Fitting a nanobody to an acylphosphatase

This site on an acylphosphatase from Planctomycetia mixes several kinds of chemistry in a small space. A strand rich in aspartates runs beside a helix, with hydrophobic side chains and arginines scattered across both. A binder has to cover the greasy parts while leaving charged and polar groups with either a partner or access to water.

The target sequence: MAASSDGRGPRVDDRSRRVVVTYRGHVQGVGFRATAVHCARGLAVDGFVQNLPNGDVRMDVQGPRGDVDELMRRIGMEMSGRIDDTLVDPRDAMPPRNGFRIRY

The starting nanobody (VHH): QVQLVESGGGLVQPGGSLRLSCAASGFESAGIYPAAMGWFRQAPGQGLEAVAAINVISQRTYYADSVKGRFTISRDNSKNTLYLQMNSLRAEDTAVYYCAASLRISRRNPFAMDYWGQGTLVTVSS

This is the structural model for those sequences.
């Protein structure tokens, strides 16, 4: 039997937070996606970051609210000079994805 | 529904201090992330003036020149509450102060806002 003895599950407002973030600016061709993946180290987040045909970068990320907010903070700090606009669109939670990775 | 409710206004003598609060509610249920927030003011007979703004994600702050060094914007992420600490108040600071929020962080226009509170009156007078 592989059942967890820890009865803790994610809470709706703490552990199932999902956001789709659109970054606009000089964000492609500058290491943005690699930086986002690096910023996710140590955070319990899943999802992806991808370049869009219109020149934007999209991030779809889910995890505990604190980890998702910290990821956005780290990316904004590291890429501050490249980002002109950030749009944050909350979404319903979905089943966890396999880690946080670049989507091409 | 989305609400921004200001409090902490009142009458204060020149040189005094006040702390304004803005309670934000209804954003999560409306599917809106308040990624930027700010304070604005309108003195009698004047237009709306931007006072201060904050990038909720990075905590970077922006101030009008008229208030730099005297006012401090801050936010309590755990309580979804925005603050304006106003020190060294002057008669020209008399105005209705409004809390505002946006779903967009714009580096070029950090004062662009989508949602507005009803305002709280600050009067600086002897």
């Amino acid at each position: 039997m592989a059942a967890s003895s820890d009865g803790r599950g994610p809470r709706v407002d703490d552990r199932s937070r999902r956001v789709v973030v659109t970054y606009r600016g000089h964000v492609q061709g500058v290491g943005f996606r690699a930086t986002a993946v690096h910023c996710a180290r140590g955070l319990a987040v899943d999802g992806f970051v991808q370049n869009l045909p219109n020149g934007d970068v999209r991030m779809d990320v889910q995890g505990p609210r604190g980890d998702v907010d910290e990821l956005m903070r780290r990316i904004g700090m590291e890429m501050s000079g490249r980002i002109d606009d950030t749009l944050v669109d909350p979404r319903d939670a979905m089943p966890p994805r396999n880690g946080f990775r670049i989507r091409y | 529904q989305v609400q921004l409710v200001e409090s902490g206004g009142g009458l204060v003598q020149p040189g005094g201090s006040l702390r304004l609060s803005c309670a934000a509610s209804g954003f999560e249920s409306a599917g809106i992330y308040p990624a930027a927030m700010g304070w604005f003011r309108q003195a009698p007979g004047q237009g709306l003036e931007a006072v201060a703004a904050i990038n909720v994600i990075s905590q970077r702050t922006y101030y009008a020149d008229s208030v730099k060094g005297r006012f401090t914007i801050s936010r309590d992420n755990s309580k979804n509450t925005l603050y304006l600490q106003m020190n060294s108040l002057r008669a020209e600071d008399t105005a209705v102060y409004y809390c505002a929020a946006s779903l967009r962080i714009s580096r070029r226009n950090p004062f662009a806002m989508d949602y507005w509170g009803q305002g709280t009156l600050v009067t600086v007078s002897s």

All structures here, and the effect of every change, come from computational prediction and are not measured. Residues are numbered sequentially along each chain, without an antibody numbering scheme.

In the starting model, the nanobody's CDR3 loop lies along the target strand from D84 to L87, while Y33 of CDR1 and I57 of CDR2 both meet target M72 on the helix. Each design makes one change to the current lead, the highest-ranked nanobody up to that point.

Design 1. G31→I adds a branched side chain in CDR1, where glycine only grazes target D89 and P90. The design comes out far behind in the prediction, and G31 stays. The nanobody can no longer be placed reliably, so there are no contacts to interpret. A bulky hydrophobic residue may disturb the loop's shape.

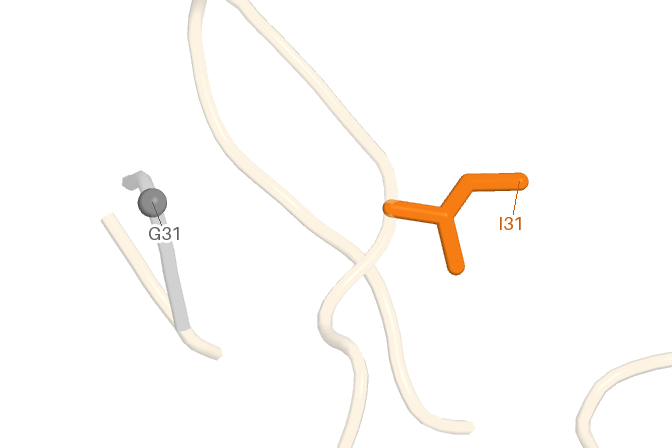
G31→I laid onto the earlier pose, with the old residue gray and the new one orange; target residues, blue in close-ups, are too distant to be drawn here. These views use one predicted model apiece and draw its polar contacts as dashes; the text goes by what most predictions agree on, which may be fewer bonds.

Design 2. R107→N shortens a CDR3 residue that rests against target D84, forms a salt bridge and a backbone hydrogen bond with it, and also bonds to the backbone of target I83. It ranks lower and is dropped. No dependable complex emerges, perhaps because asparagine is too small to cover this end of the strand.

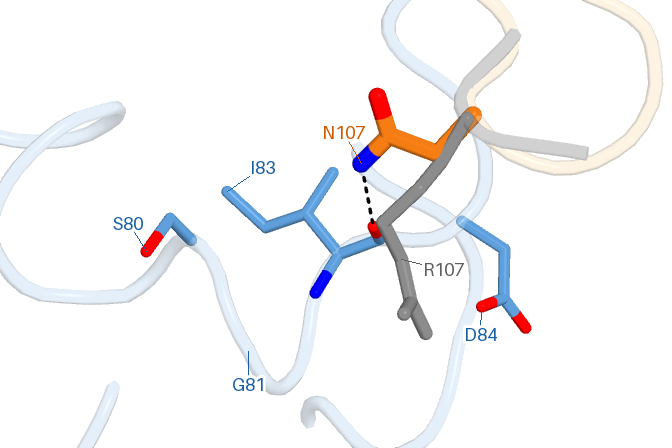
R107→N beside target S80, G81, I83 and D84.

Design 3. S106→D replaces the CDR3 serine that hydrogen-bonds to target D85. The predicted effect is strongly negative, so the serine remains. The binding geometry becomes uncertain, but repulsion is a likely cause: the change puts a carboxylate next to target D84 and D85 while removing a hydrogen-bond donor.

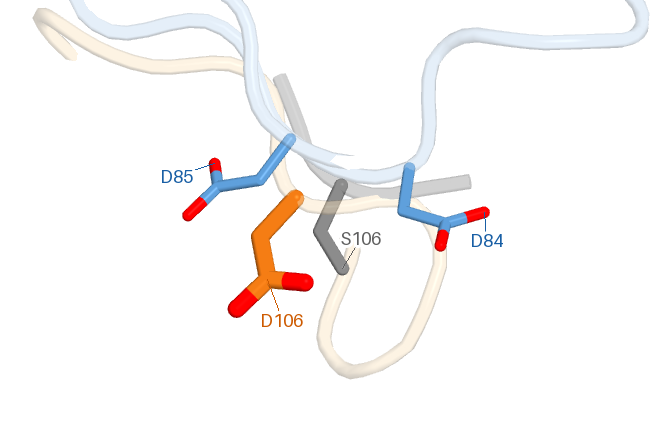
S106→D with target D84 and D85.

Design 4. L103→S trims a CDR3 leucine that makes only glancing contact with target T86, L87 and V88. This design comes out ahead and becomes the current lead. S103 forms a backbone-to-backbone hydrogen bond with target V88. Since that bond uses no side-chain atoms, the benefit may be indirect, with the loop settling against the strand once a poorly packed leucine is gone.

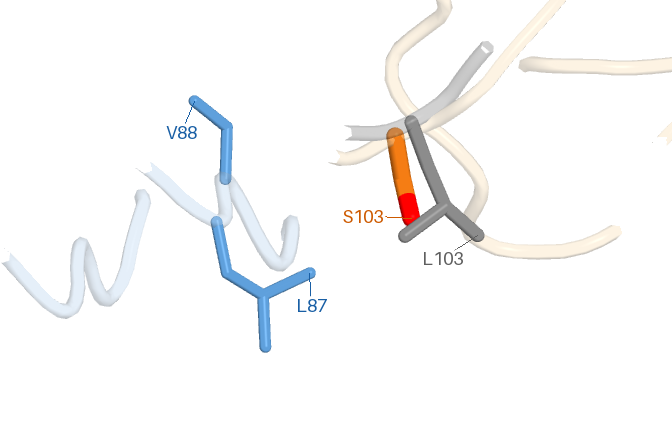
L103→S next to target L87 and V88.

Design 5. S103→G removes the side chain from the same residue, whose backbone now pairs with target V88. It ranks lower, and S103 is kept. The bond to V88 survives, so the contacts do not explain the drop. Glycine's extra flexibility may make the loop harder to hold in place.

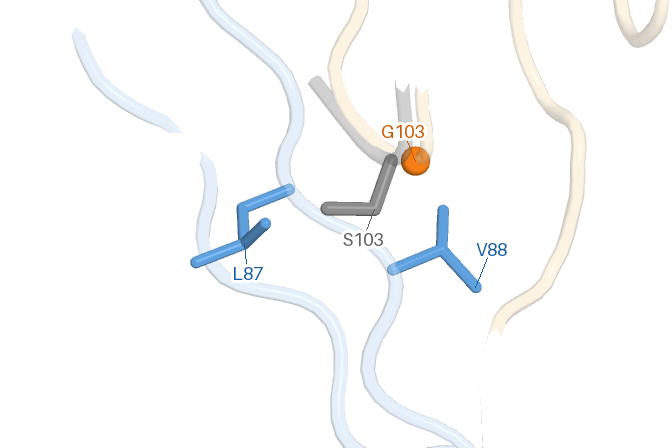
S103→G with target L87 and V88.

Design 6. G31→D puts an acid at the CDR1 position that lightly brushes target D89 and P90. The ranking is essentially unchanged, and the current lead keeps its glycine. D31 sits near the like charge of target D92 at no evident cost, possibly because water screens charges at the rim of the interface. Glycine is therefore not required here, although isoleucine fares badly.

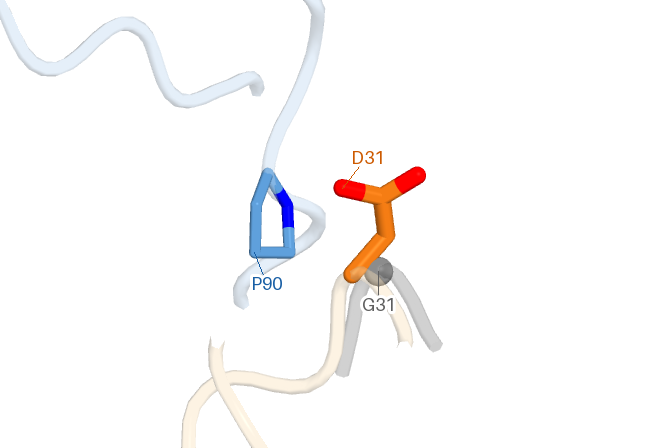
G31→D near target P90.

Design 7. S103→R brings a long, positive side chain to the CDR3 position paired with the backbone of target V88. The prediction puts it level with the current lead, which stays. R103 gives up the backbone bond but lies against target L87 and forms a salt bridge with target D89. These new contacts plausibly make up for the lost one.

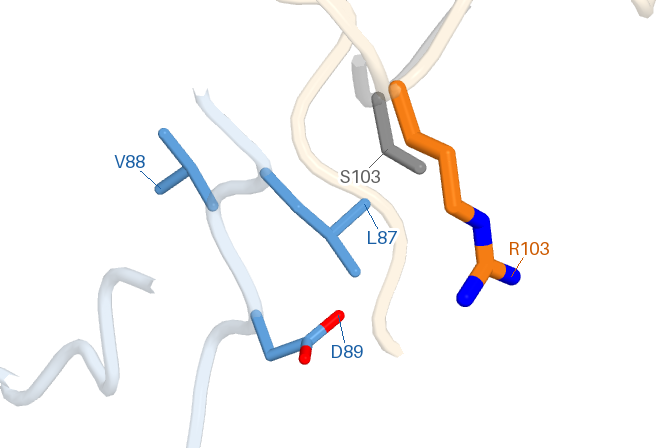
R103 in place of serine, alongside target L87, V88 and D89.

Design 8. Y33→L swaps out the CDR1 ring that nestles among target R17, M72, V88 and P90. The design ranks far lower and is set aside. It yields no trustworthy arrangement of the two proteins. Hydrophobicity alone seems insufficient here, probably because a short, branched leucine cannot span the surface that a flat ring covers.

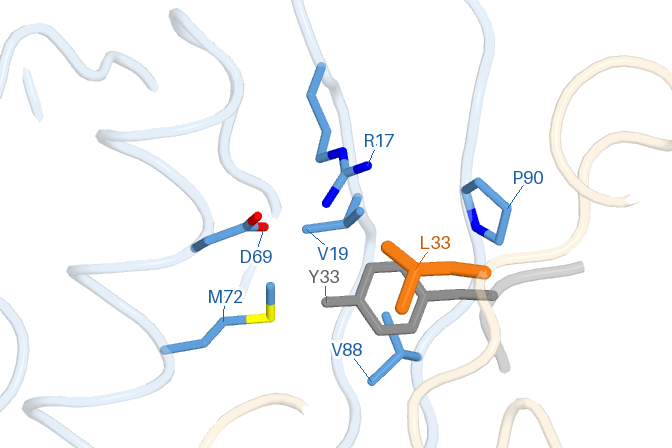
Y33→L among target R17, V19, D69, M72, V88 and P90.

Design 9. I105→V takes one carbon from a CDR3 residue that leans on target T86 and shares a backbone hydrogen bond with it. The predicted effect is positive, making this the current lead. V105 keeps the bond, though its packing against T86 is absent in this model, and E28 in the nanobody's CDR1 gains a salt bridge with target R15. Valine suits an extended strand much as isoleucine does, and its smaller size may let the nanobody seat more comfortably.

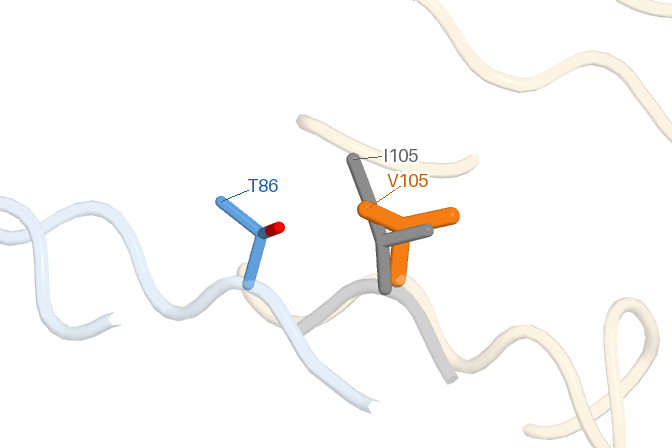
I105→V beside target T86.

Design 10. Y33→M puts a flexible chain in place of the tyrosine, which in the current lead hydrogen-bonds to target D69 as well as touching R17, M72, V88 and P90. It comes out behind, so Y33 stays. M33 still reaches target M72, V88 and P90 but loses R17 and D69, and the bridge from nanobody E28 to target R15 disappears. Methionine appears to replace only part of the ring's surface.

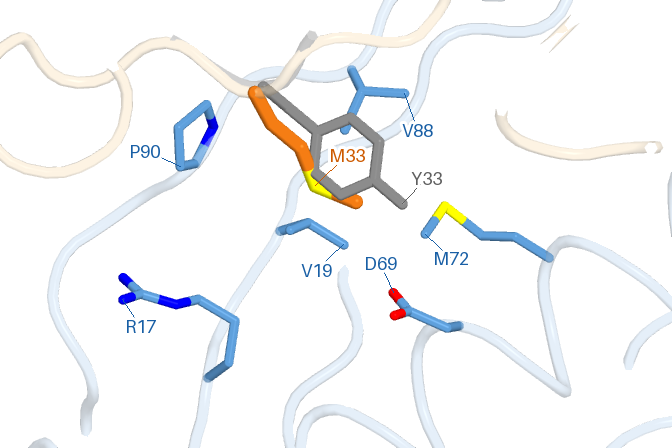
Y33→M with target R17, V19, D69, M72, V88 and P90.

Design 11. Y33→R introduces a positive charge where the same ring contacts target R17, D69, M72, V88 and P90. In the prediction it falls far behind, and the current lead stands. The complex is too uncertain to read. A charged group is probably a poor match for a largely nonpolar patch bordered by the target's own R17.

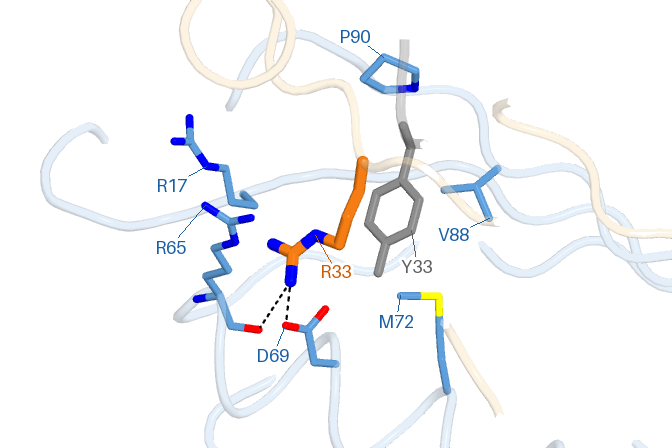
Y33→R amid target R17, R65, D69, M72, V88 and P90.

Design 12. S103→P constrains the CDR3 backbone where serine pairs with target V88. The predicted effect is neutral, and serine is carried forward. P103 keeps the backbone bond, which proline can make only as an acceptor, and adds contact with target L87. With serine, arginine and proline ranking alike, the way the loop sits may matter more here than any one side-chain chemistry.

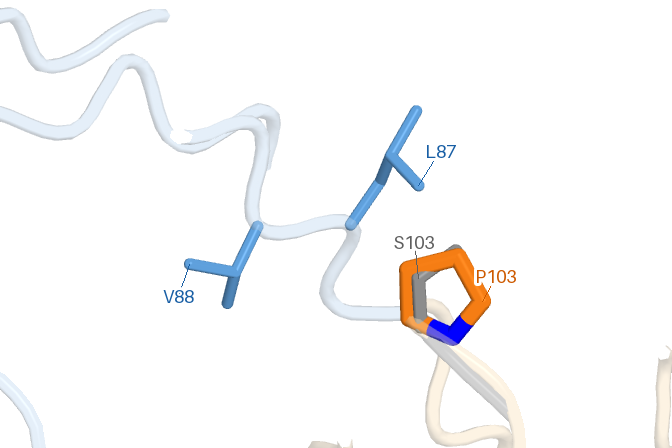
S103→P next to target L87 and V88.

Design 13. I57→D places a carboxylate in CDR2, where isoleucine now sits against target M72 and T86. It ranks far lower and is discarded. D57 retains only the M72 contact, while nanobody E28 loses its bridge to target R15 and nanobody R104 comes away from target L87. The cost of stripping water from a charge beside methionine may unsettle the wider interface.

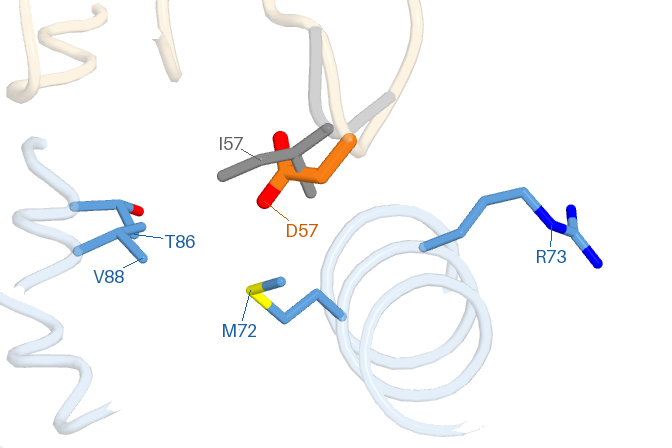
I57→D with target M72, R73, T86 and V88.

Design 14. S58→V changes the neighbouring CDR2 residue, a serine that just skims target R73. The design comes out far ahead and takes over as the current lead. V58 fits against G76 and M77 on the target helix. Glycine leaves a shallow hollow in a helix surface, and valine probably fills it while also covering the nonpolar methionine.

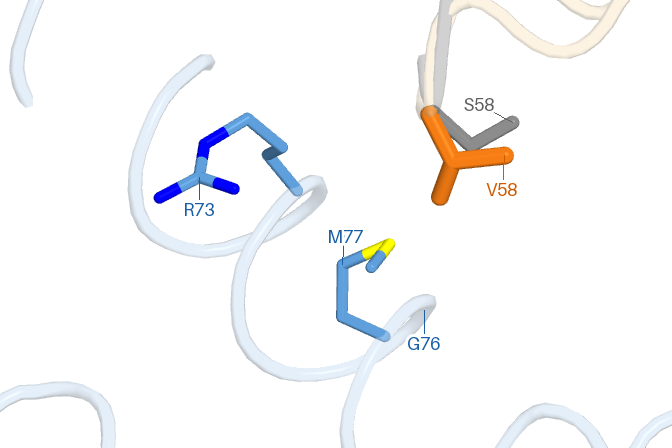
S58→V beside target R73, G76 and M77.

Design 15. R107→Y trades the CDR3 arginine, with its salt bridge to target D84 and bonds to the backbone of I83 and D84, for an aromatic ring. The two designs rank about equally, and R107 is retained. Y107 lies against target I83 and D84 and preserves the backbone bond to D84. Elsewhere, nanobody R104 gains contact with target D85, while V105 loses the packing against target T86 that it has in the current lead. Set beside the asparagine result, this suggests that a large side chain's packing can stand in for the salt bridge.

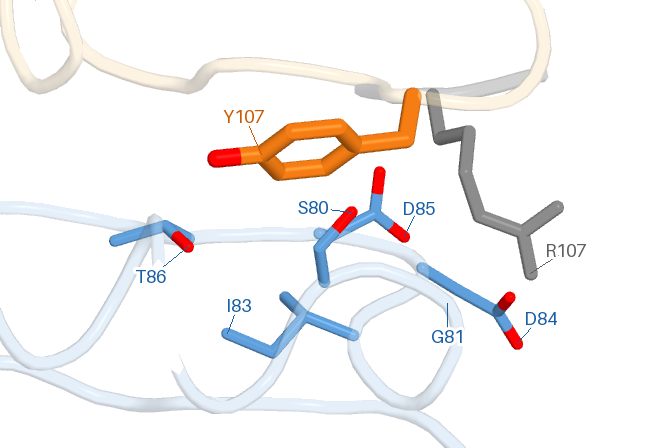
R107→Y with target S80, G81, I83, D84, D85 and T86.

Design 16. Y33→F removes the hydroxyl from the CDR1 tyrosine that bonds to target D69 and rests among R17, M72, V88 and P90. The prediction shows no appreciable difference, and tyrosine stays. F33 keeps the same packing partners without the hydrogen bond, which points to the aromatic ring as the part that matters.

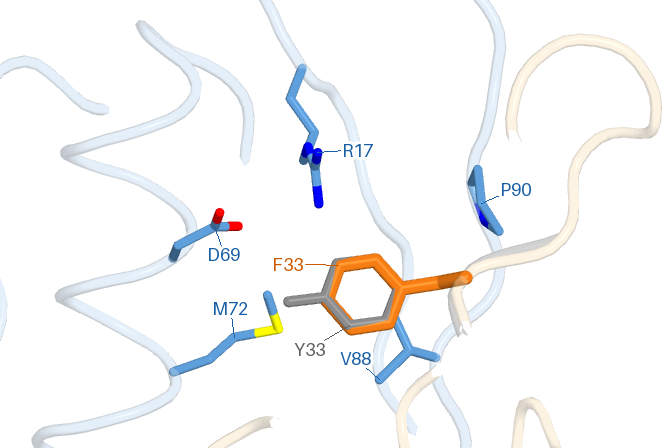
Y33→F among target R17, D69, M72, V88 and P90.

The best design overall is design 14, which carries S58→V, L103→S and I105→V. It ranks far higher than the starting nanobody, and its interface is predicted with confidence.

Its sequence: QVQLVESGGGLVQPGGSLRLSCAASGFESAGIYPAAMGWFRQAPGQGLEAVAAINVIVQRTYYADSVKGRFTISRDNSKNTLYLQMNSLRAEDTAVYYCAASSRVSRRNPFAMDYWGQGTLVTVSS

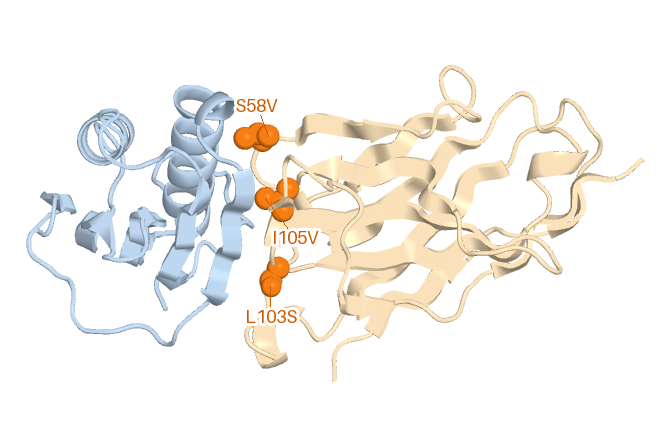
The final complex, with the target pale blue, the nanobody pale orange and the side chains that differ from the start as orange spheres.

Against this target, the predictions favor a binder that pairs with the strand and covers the hydrophobic surface beside it. CDR3 supplies the pairing, with the backbones of residues 103, 105 and 107 bonding to target V88, T86 and D84. Serine, proline or arginine suits position 103, valine is preferred to isoleucine at 105, and a large residue such as arginine or tyrosine suits 107. Serine at 106 offers a hydrogen bond to target D85. The final model also has salt bridges from nanobody R108 to target D84 and from nanobody E28 to target R65, though no design tests these directly.

In the other loops, the predictions favor an aromatic ring at 33, isoleucine at 57 against target M72, and a compact hydrophobic residue such as valine at 58 over target G76 and M77. They argue against arginine or aliphatic substitutes at 33, aspartate at 57 or 106, isoleucine at 31, leucine or glycine at 103, and asparagine at 107. New charges are tolerated at 31 and 103, but in these models they are best kept off the hydrophobic patch, and acids away from target D84 and D85.